User: The target is a BRO-N domain-containing protein from Gammaproteobacteria, possibly just one domain of it, and the binder is an antibody Fv. Where do they meet?

Target: VNVREVYLNGDPWFVAKDVCAALELTNSRTALQMLDDDEKGVNLTYTPGGNQNMRIISESGLYKLIARSRKATTPGTFAHRFSHWVFRNVIPG

Starting design: VH: EVQLVESGGGLVKPGGSLRLSCAASGFSSGGYWMNWVRQAPGKGLEWVGRINLKPAGSPTDYAAPVKGRFTISRDDSKNTLYLQMNSLKSEDTAVYYCTTPDVDDDGKIYFAYWGQGTLVTVSS VL: QSVLTQPPSVSGAPGQRVTISCTGSSSNIGAFNDVYWYQQLPGTAPKLIIYGNNKRPSGVPDRFSASKSGPSASLAITGLQAEDEADYYCQSLDSSVNWYEVFGTGTKVTVL

This is the structural model for those sequences.
């Protein structure tokens, strides 16, 4: 599971497309509708093919998507493995 | 529905100052980088500057002709973008637009939303 | 400030095809940055008709198409109609010093 991160003033933000792919969500625009407006935004992302603006979500937005995902609680799925990784590695210790 | 409405344009003498507003609705503007673009009468579009995301501290960048004279700011409680224009020159005469992106299903961003523009005339 | 070069005008009869070139540099279009195209009718704000080099927003007819090669891009309008008479601008991000947007010089399309 490969989710790109952006740190904004020390806070982690995540590329929405990557999170949705990891949680096996088929339509990122629809999936992000549950998030508050301050939990999503657009950031300029550097890529080998040129610079592009990409939608990002906050750490709290990430947790909301995980909490609402049926697949994140289903053993044997990418979404379940991704959720497990997030709680072990992203949440500050 | 996303809307952008510019206001504050008018007639001003060279050396004067003016503040433009861009009222946003239908989205939280603090999560987006926002642009000012201008168009002199009978001329093409010219980028003026931008303000980046609130979580990034709202850093700004400006085109060379306006740097040091123009300041972009935001008031998130009013969901409004401002362009403070100081030391105005005749070449600053233009319609001023604000613009913001939308996002497609692949996560690719595009500038779908533009305000109607507000005219600034700098004349003696 | 850099600029993308477009022909000042092109013209065609109804039903014909016209193309508009947009020439940039290695720091903008040639740096693999996306190209956007706008249509501007007199007295109105620009309207996005192409983004991401060749994608059309919803509601833009498929007779508008675009392509990109190296530091250059091209907009094509097929089946030219009277309502296509407008000014057209390309746009790209320039990466040379700081991130800034650069617009084309503009092309007036005249329908004969």
């Amino acid at each position: 599971v490969n989710v790109r991160e952006v740190y904004l003033n020390g806070d982690p933000w995540f590329v929405a497309k990557d999170v949705c792919a990891a949680l096996e969500l088929t339509n990122s625009r629809t999936a992000l509708q549950m998030l508050d407006d301050d939990e999503k935004g657009v950031n300029l992302t550097y890529t080998p093919g040129g610079n592009q603006n990409m939608r990002i979500i906050s750490e709290s937005g990430l947790y909301k998507l995980i909490a609402r995902s049926r697949k994140a609680t289903t053993p044997g799925t990418f979404a379940h493995r991704f959720s497990h990784w997030v709680f072990r590695n992203v949440i500050p210790g | 529905e996303v809307q952008l409405v510019e206001s504050g344009g008018g007639l001003v003498k060279p050396g004067g100052s003016l503040r433009l507003s861009c009222a946003a609705s239908g989205f939280s503007s603090g999560g987006y980088w926002m642009n000012w673009v201008r168009q002199a009468p009978g001329k093409g579009l010219e980028w003026v500057g931008r303000i980046n995301l609130k979580p990034a501290g709202s850093p700004t960048d400006y085109a060379a002709p306006v740097k040091g004279r123009f300041t972009i700011s935001r008031d998130d409680s009013k969901n409004t973008l401002y362009l403070q224009m100081n030391s105005l020159k005749s070449e600053d005469t233009a319609v001023y637009y604000c613009t913001t992106p939308d996002v497609d299903d692949d996560g690719k961003i595009y500038f779908a939303y533009w305000g109607q523009g507000t005219l600034v005339t700098v004349s003696s | 400030q850099s600029v993308l070069t477009q022909p000042p005008s092109v013209s065609g009869a109804p039903g014909q095809r016209v193309t508009i070139s947009c020439t940039g540099s290695s720091s903008n279009i040639g740096a693999f940055n996306d190209v956007y195209w706008y249509q501007q009718l007199p007295g109105t704000a620009p309207k996005l008709i192409i983004y991401g080099n060749n994608k059309r927003p919803s509601g833009v007819p498929d007779r508008f198409s675009a392509s990109k090669s190296g530091p250059s891009a091209s907009l094509a309008i097929t089946g030219l109609q009277a309502e296509d008479e407008a000014d057209y601008y390309c746009q790209s991000l320039d990466s040379s010093v700081n991130w800034y947007e650069v617009f084309g010089t503009g092309t007036k399309v005249t329908v004969l």

Advisor: The site is mostly strands and loops, including the target's stretch from D37 to R55 and, earlier in its sequence, L8 and W13. Numbering is sequential along each chain, rather than following an antibody scheme. All structures and binding effects here are computed estimates that only experiments could confirm.

User: What happens with heavy-chain V103->T and I109->F? Both are in CDR-H3, where V103 packs against target V42 and R55 and hydrogen-bonds through its backbone to R29, while I109 contacts V42 and N53.

Advisor: Compared with the start, this variant is computed to be unfavorable, and no reliable binding arrangement emerges. A hydroxyl may suit the nonpolar V42 poorly, or the ring may be too bulky, but the effects cannot be separated. The start remains the working design.

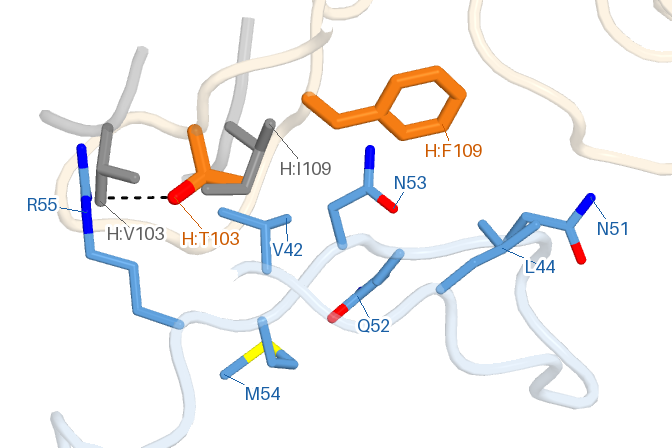
Heavy-chain V103->T and I109->F near target V42, N53 and R55, with old side chains gray, new ones orange and target residues blue. In every panel, a dashed line is a polar contact in that particular model; the discussion ignores those that don't recur across predictions.

User: In the same loop, heavy-chain D102 forms a salt bridge with target R29. How does D102->W fare?

Advisor: It is computed to be strongly unfavorable and is dropped. The prediction settles on no dependable pose. Tryptophan removes the negative charge and adds considerable bulk, so this position probably prefers a small acid that can pair with arginine.

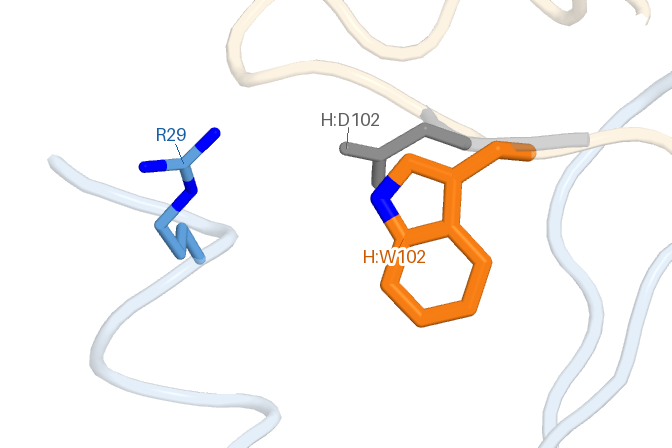
Heavy-chain D102->W beside target R29.

User: What about heavy-chain W33->D with light-chain W99->Y? W33, in CDR-H1, only grazes target V42 and N53. W99, in CDR-L3, lies against L44, Y46 and N51 and hydrogen-bonds to Y46.

Advisor: The pair is computed to be favorable and becomes the working design. D33 contacts target L44 and hydrogen-bonds to Y46, while Y99 keeps a ring against Y46. Heavy-chain P101 also gains contact with L44, and V103 with N53. Smaller side chains may let the loops settle around this strand, though neither mutation can be credited alone.

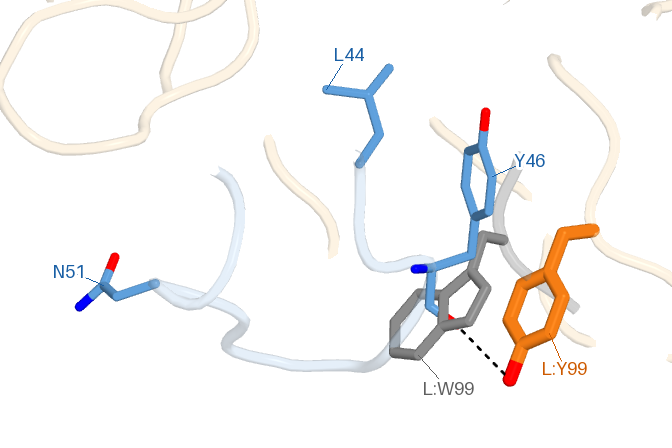
Light-chain W99->Y with target L44, Y46 and N51.

User: Heavy-chain L53, in CDR-H2, brushes target L8, V42 and I56, and P101, in CDR-H3, rests on L44. What do L53->N and P101->T do?

Advisor: Together they are computed to be unfavorable, so neither is kept. N53 of the heavy chain hydrogen-bonds to the backbone of target V42, and both T101 and heavy-chain V103 contact L44. These gains may not repay the cost of placing polar groups on a nonpolar surface or losing proline's rigidity.

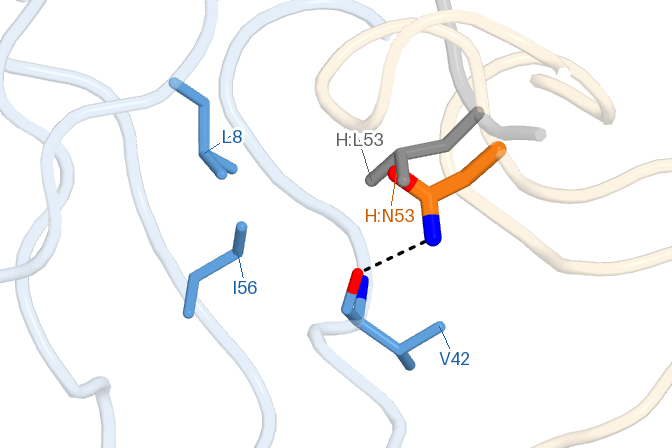
Heavy-chain L53->N near target L8, V42 and I56.

User: And heavy-chain P55->Y? This CDR-H2 proline sits against target L8 and W13.

Advisor: The computed effect is about neutral, and the working design keeps proline. Tyrosine preserves both contacts and adds a hydrogen bond to the backbone of target D38. There seems to be room for the ring, but an exposed hydrogen bond may gain little over bonding to water.

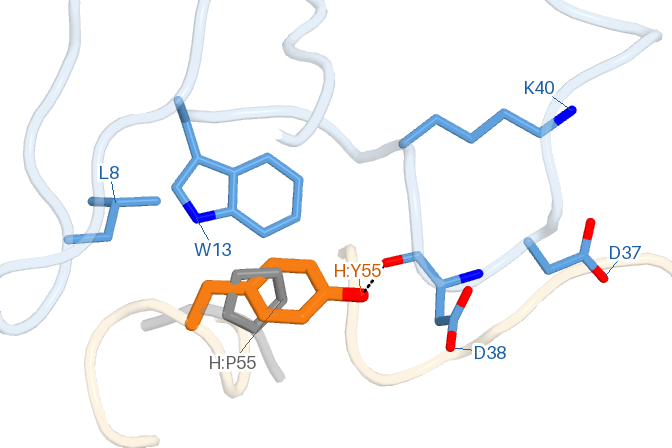
Heavy-chain P55->Y with target L8, W13 and D38.

User: Heavy-chain S29, in CDR-H1, has no consistent contact with the target. What does S29->F do?

Advisor: On this working design it is computed to be unfavorable and is set aside. F29 makes no lasting contact either, yet the binder shifts. Heavy-chain L53 and A56 reach target N43 and L8, and light-chain N33 bonds to the backbone of N51. Meanwhile heavy-chain D33 and P101 leave L44, and P55 leaves L8. The ring may act indirectly by reshaping its loop.

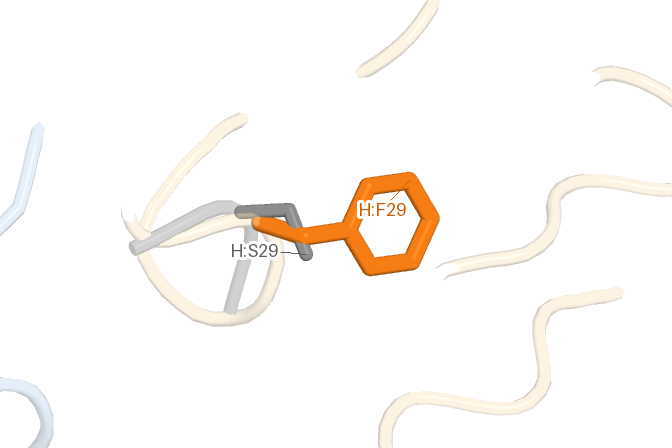
Heavy-chain S29->F, with no target residue close enough to draw.

User: Light-chain E101, in CDR-L3, also lacks a regular target contact. How about E101->L?

Advisor: This mutation is computed to be favorable and joins the working design. Leucine does not engage the target itself. Light-chain F32 gains contact with target P48, while heavy-chain D33 loses its contact with L44. Removing the charge might help the neighboring loops settle, but the contacts do not clearly explain the gain.

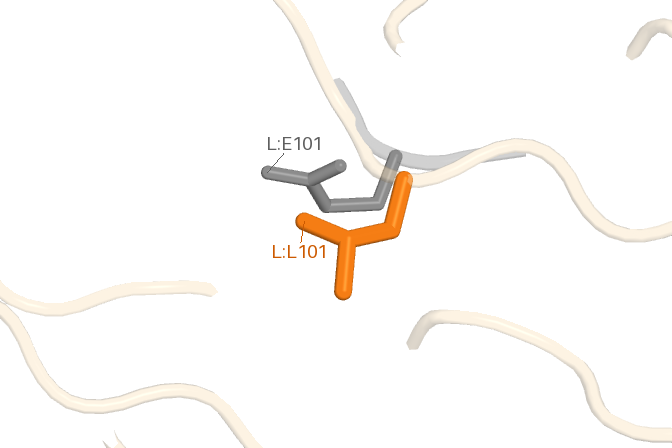
Light-chain E101->L, with no target residue within drawing range.

User: What follows from heavy-chain L53->A with light-chain F32->T? L53 lightly touches target L8, V42, N43 and I56, and F32, in CDR-L1, lies on P48.

Advisor: A large unfavorable effect is computed, and both mutations are discarded. A53 falls out of steady contact, and T32 only skims P48. Aromatic rings pack well against proline, and leucine may cover useful nonpolar surface, so either loss could contribute.

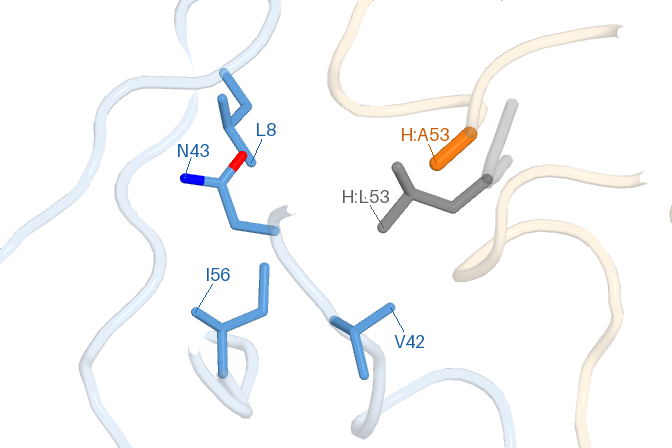
Heavy-chain L53->A near target L8, V42, N43 and I56.

User: Heavy-chain P101 still packs against target L44. What is the result of P101->F?

Advisor: The change is computed to be unfavorable, so proline stays. F101 finds no stable contact. Heavy-chain D33 loses its hydrogen bond to target Y46, and R50 its packing there, while V103 trades contact with M54 for a backbone bond to R55. Proline may hold CDR-H3 in a useful shape, which would also fit the earlier threonine variant.

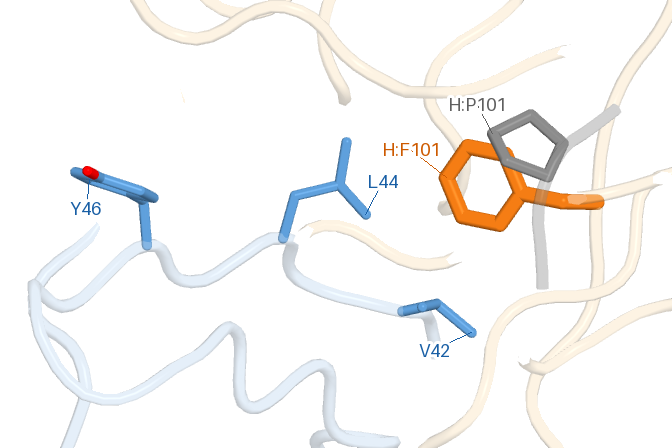
Heavy-chain P101->F with target V42, L44 and Y46.

User: In CDR-H1, heavy-chain S28 contacts target D37, and D33 hydrogen-bonds to Y46. What about S28->T with D33->Y?

Advisor: That combination is computed to be highly unfavorable and is not carried forward. Its placement on the target is too uncertain to read contacts from. Tyrosine could crowd the space beside Y46, though threonine's extra methyl near D37 could also matter.

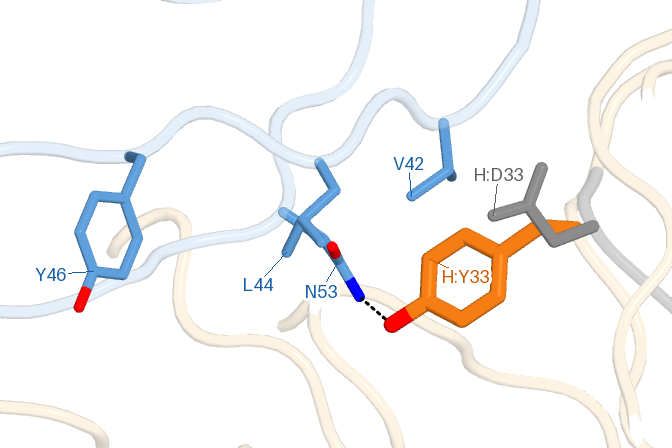
Heavy-chain D33->Y near target V42, L44, Y46 and N53.

User: And heavy-chain D33->A with G107->F? D33 has that bond to target Y46, and G107, in CDR-H3, hydrogen-bonds through its backbone to target N53.

Advisor: This variant is computed to be very unfavorable as well, leaving the working design unchanged. No trustworthy pose results. Alanine cannot make aspartate's side-chain bond, and phenylalanine may not tolerate glycine's backbone shape. Either could be responsible.

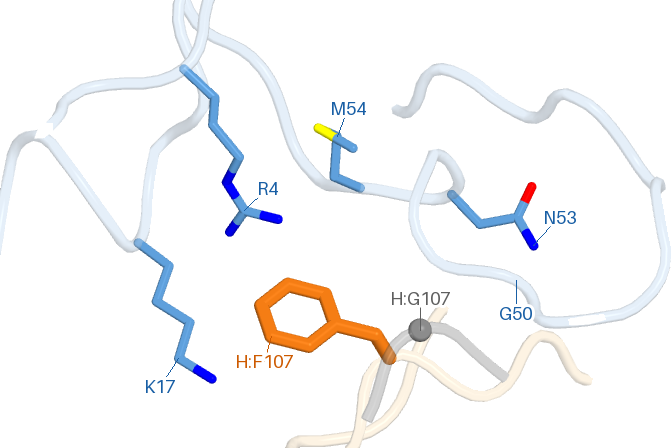
Heavy-chain G107->F, with the variant laid onto the earlier design's pose, near target K17, N53 and M54.

User: Light-chain Y99 lies against target Y46 and T47. How does Y99->L compare?

Advisor: Leucine is computed to be markedly unfavorable, so tyrosine remains. L99 still touches Y46 but not T47, and light-chain F32 comes off P48. Heavy-chain Y32 gains contact with G41, and V103 a backbone bond to R55. Hydrophobicity alone seems insufficient here, and a flat ring probably fits this target loop better.

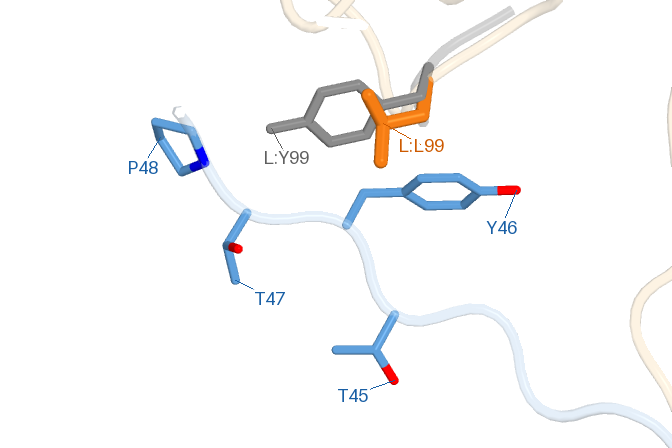
Light-chain Y99->L with target Y46, T47 and P48.

User: What if heavy-chain S29->F and P55->Y are combined? S29 still has no steady contact, while P55 touches target L8 and W13 and has a backbone hydrogen bond to N9.

Advisor: Together they are computed to be favorable, and both enter the working design. Y55 packs against L8, W13 and D38, while F29 still does not engage the target. Heavy-chain V103 gains a backbone bond to R55, and G107 loses its bond to N53.

Separately, these mutations are computed to be unfavorable and neutral, respectively. F29 may position the loops in a way that suits Y55. However, light-chain L101 is absent from those single variants, so the difference could also depend on it.

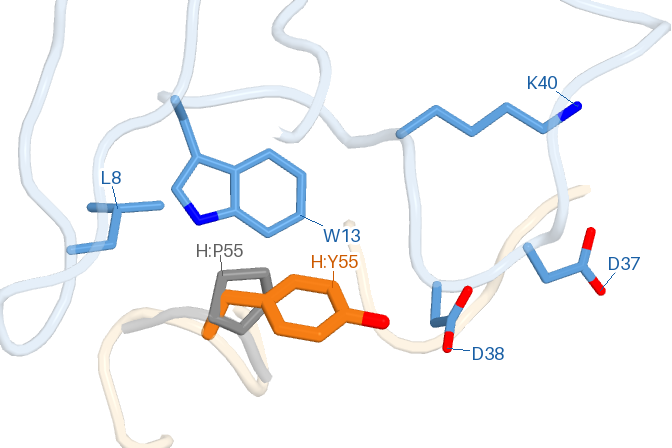
Heavy-chain P55->Y beside target L8, W13 and D38.

User: Heavy-chain G31, in CDR-H1, makes a backbone-to-backbone hydrogen bond with target V42, and light-chain L93, in CDR-L3, contacts Y46. What do G31->F and L93->M do?

Advisor: The computed result is strongly unfavorable, and neither is adopted. M93 keeps contact with Y46. F31 reaches L8, W13, G41 and I56, but the backbone bond to V42 is gone. In the heavy chain, D33 gains packing on Y46, D105 a salt bridge to R55 and G107 a bond to N53. Yet S28 lets go of D37, and Y32 loses its bond to R55. The ring may push CDR-H1 off the strand, although methionine's share is unknown.

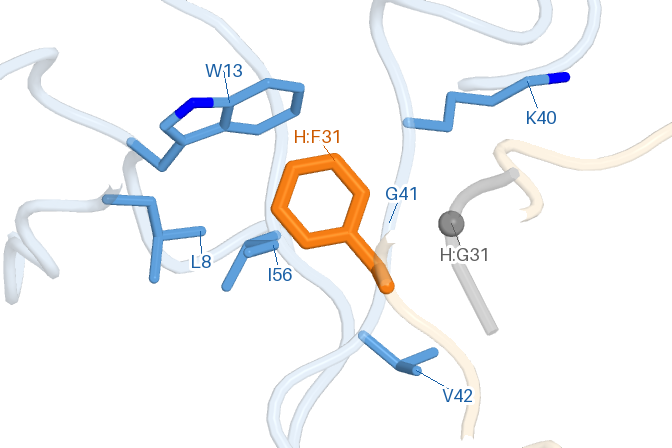
Heavy-chain G31->F among target L8, W13, G41, V42 and I56.

User: What about light-chain Y99->N, at the tyrosine that rests on target Y46 and T47?

Advisor: Asparagine is computed to be unfavorable by a wide margin and is rejected. It hardly reaches L44 and Y46, and the binder moves. Heavy-chain D33 switches its bond from Y46 to the backbone of L44, and L53 and A56 meet N43 and L8. Heavy-chain S28 and Y32 lose their bonds to D37 and R55. Taken with leucine, this suggests that the ring helps seat the whole binder.

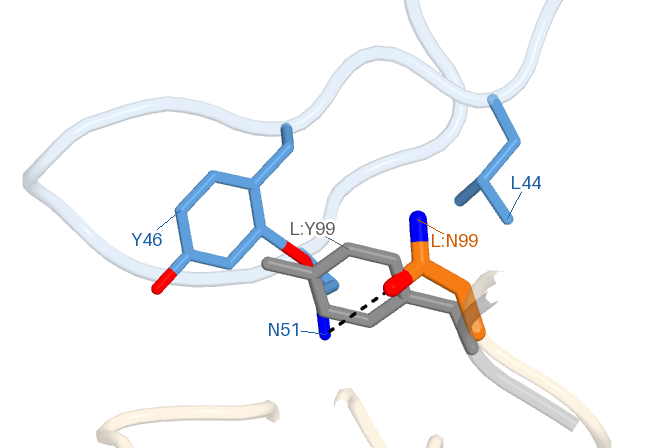
Light-chain Y99->N, with the old binder laid onto the new pose, near target L44, Y46 and N51.

User: Heavy-chain R50, in CDR-H2, both packs against and hydrogen-bonds to target Y46. How does R50->L fare?

Advisor: It is computed to be unfavorable, so arginine is retained. L50 has no persistent target contact, although heavy-chain G107 regains its bond to N53. Leucine probably lacks the reach, and it has no polar tip to bond with tyrosine.

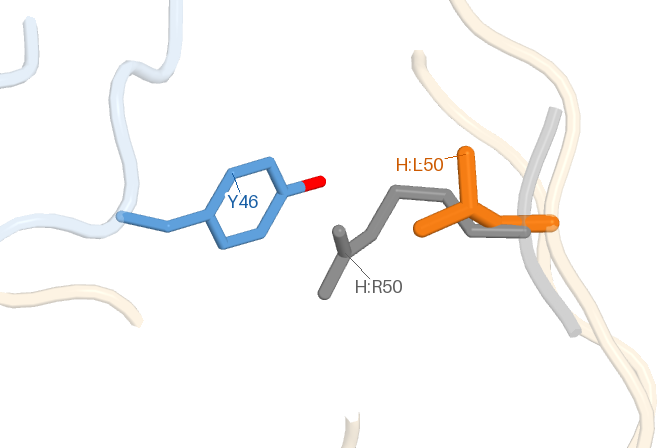
Heavy-chain R50->L beside target Y46.

User: Which design is best overall?

Advisor: It is the one carrying heavy-chain S29->F, W33->D and P55->Y with light-chain W99->Y and E101->L. It is computed to be far more favorable than the start, and its interface is predicted with confidence.

Final design: VH: EVQLVESGGGLVKPGGSLRLSCAASGFSFGGYDMNWVRQAPGKGLEWVGRINLKYAGSPTDYAAPVKGRFTISRDDSKNTLYLQMNSLKSEDTAVYYCTTPDVDDDGKIYFAYWGQGTLVTVSS VL: QSVLTQPPSVSGAPGQRVTISCTGSSSNIGAFNDVYWYQQLPGTAPKLIIYGNNKRPSGVPDRFSASKSGPSASLAITGLQAEDEADYYCQSLDSSVNYYLVFGTGTKVTVL

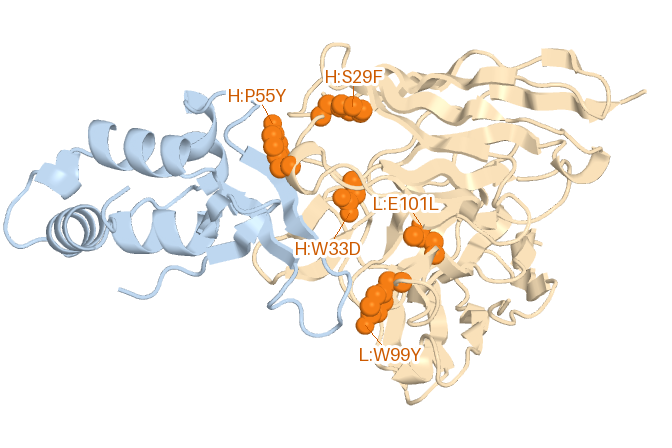
The whole final complex, with the target pale blue, the binder pale orange and side chains that differ from the start as orange spheres.

User: What does this target want from a binder?

Advisor: The predictions favor surrounding target Y46 with both packing and polar partners: an aromatic ring at light-chain 99, nonpolar light-chain L93, and hydrogen bonds from heavy-chain D33 and R50. Nearby, light-chain F32 covers P48.

Along the target's strands, they favor compact nonpolar side chains at heavy-chain P101, V103 and I109, with G31 bonding to the backbone of V42. Heavy-chain D102 supplies an acid for an arginine, R55 in the final model, and S28 bonds to D37. Heavy-chain Y55 covers L8 and W13, with a predicted gain only alongside F29. That phenylalanine and light-chain L101 appear to act indirectly.

The predictions argue against losing the ring at light-chain 99, shortening heavy-chain R50, or putting large aromatics at heavy-chain 101 and 102. Bulk at heavy-chain 31, 33, 107 and 109 and replacing heavy-chain L53 also look risky, though that evidence comes only from paired mutations. Extra contacts tend not to improve predicted binding when they displace those already seating the binder.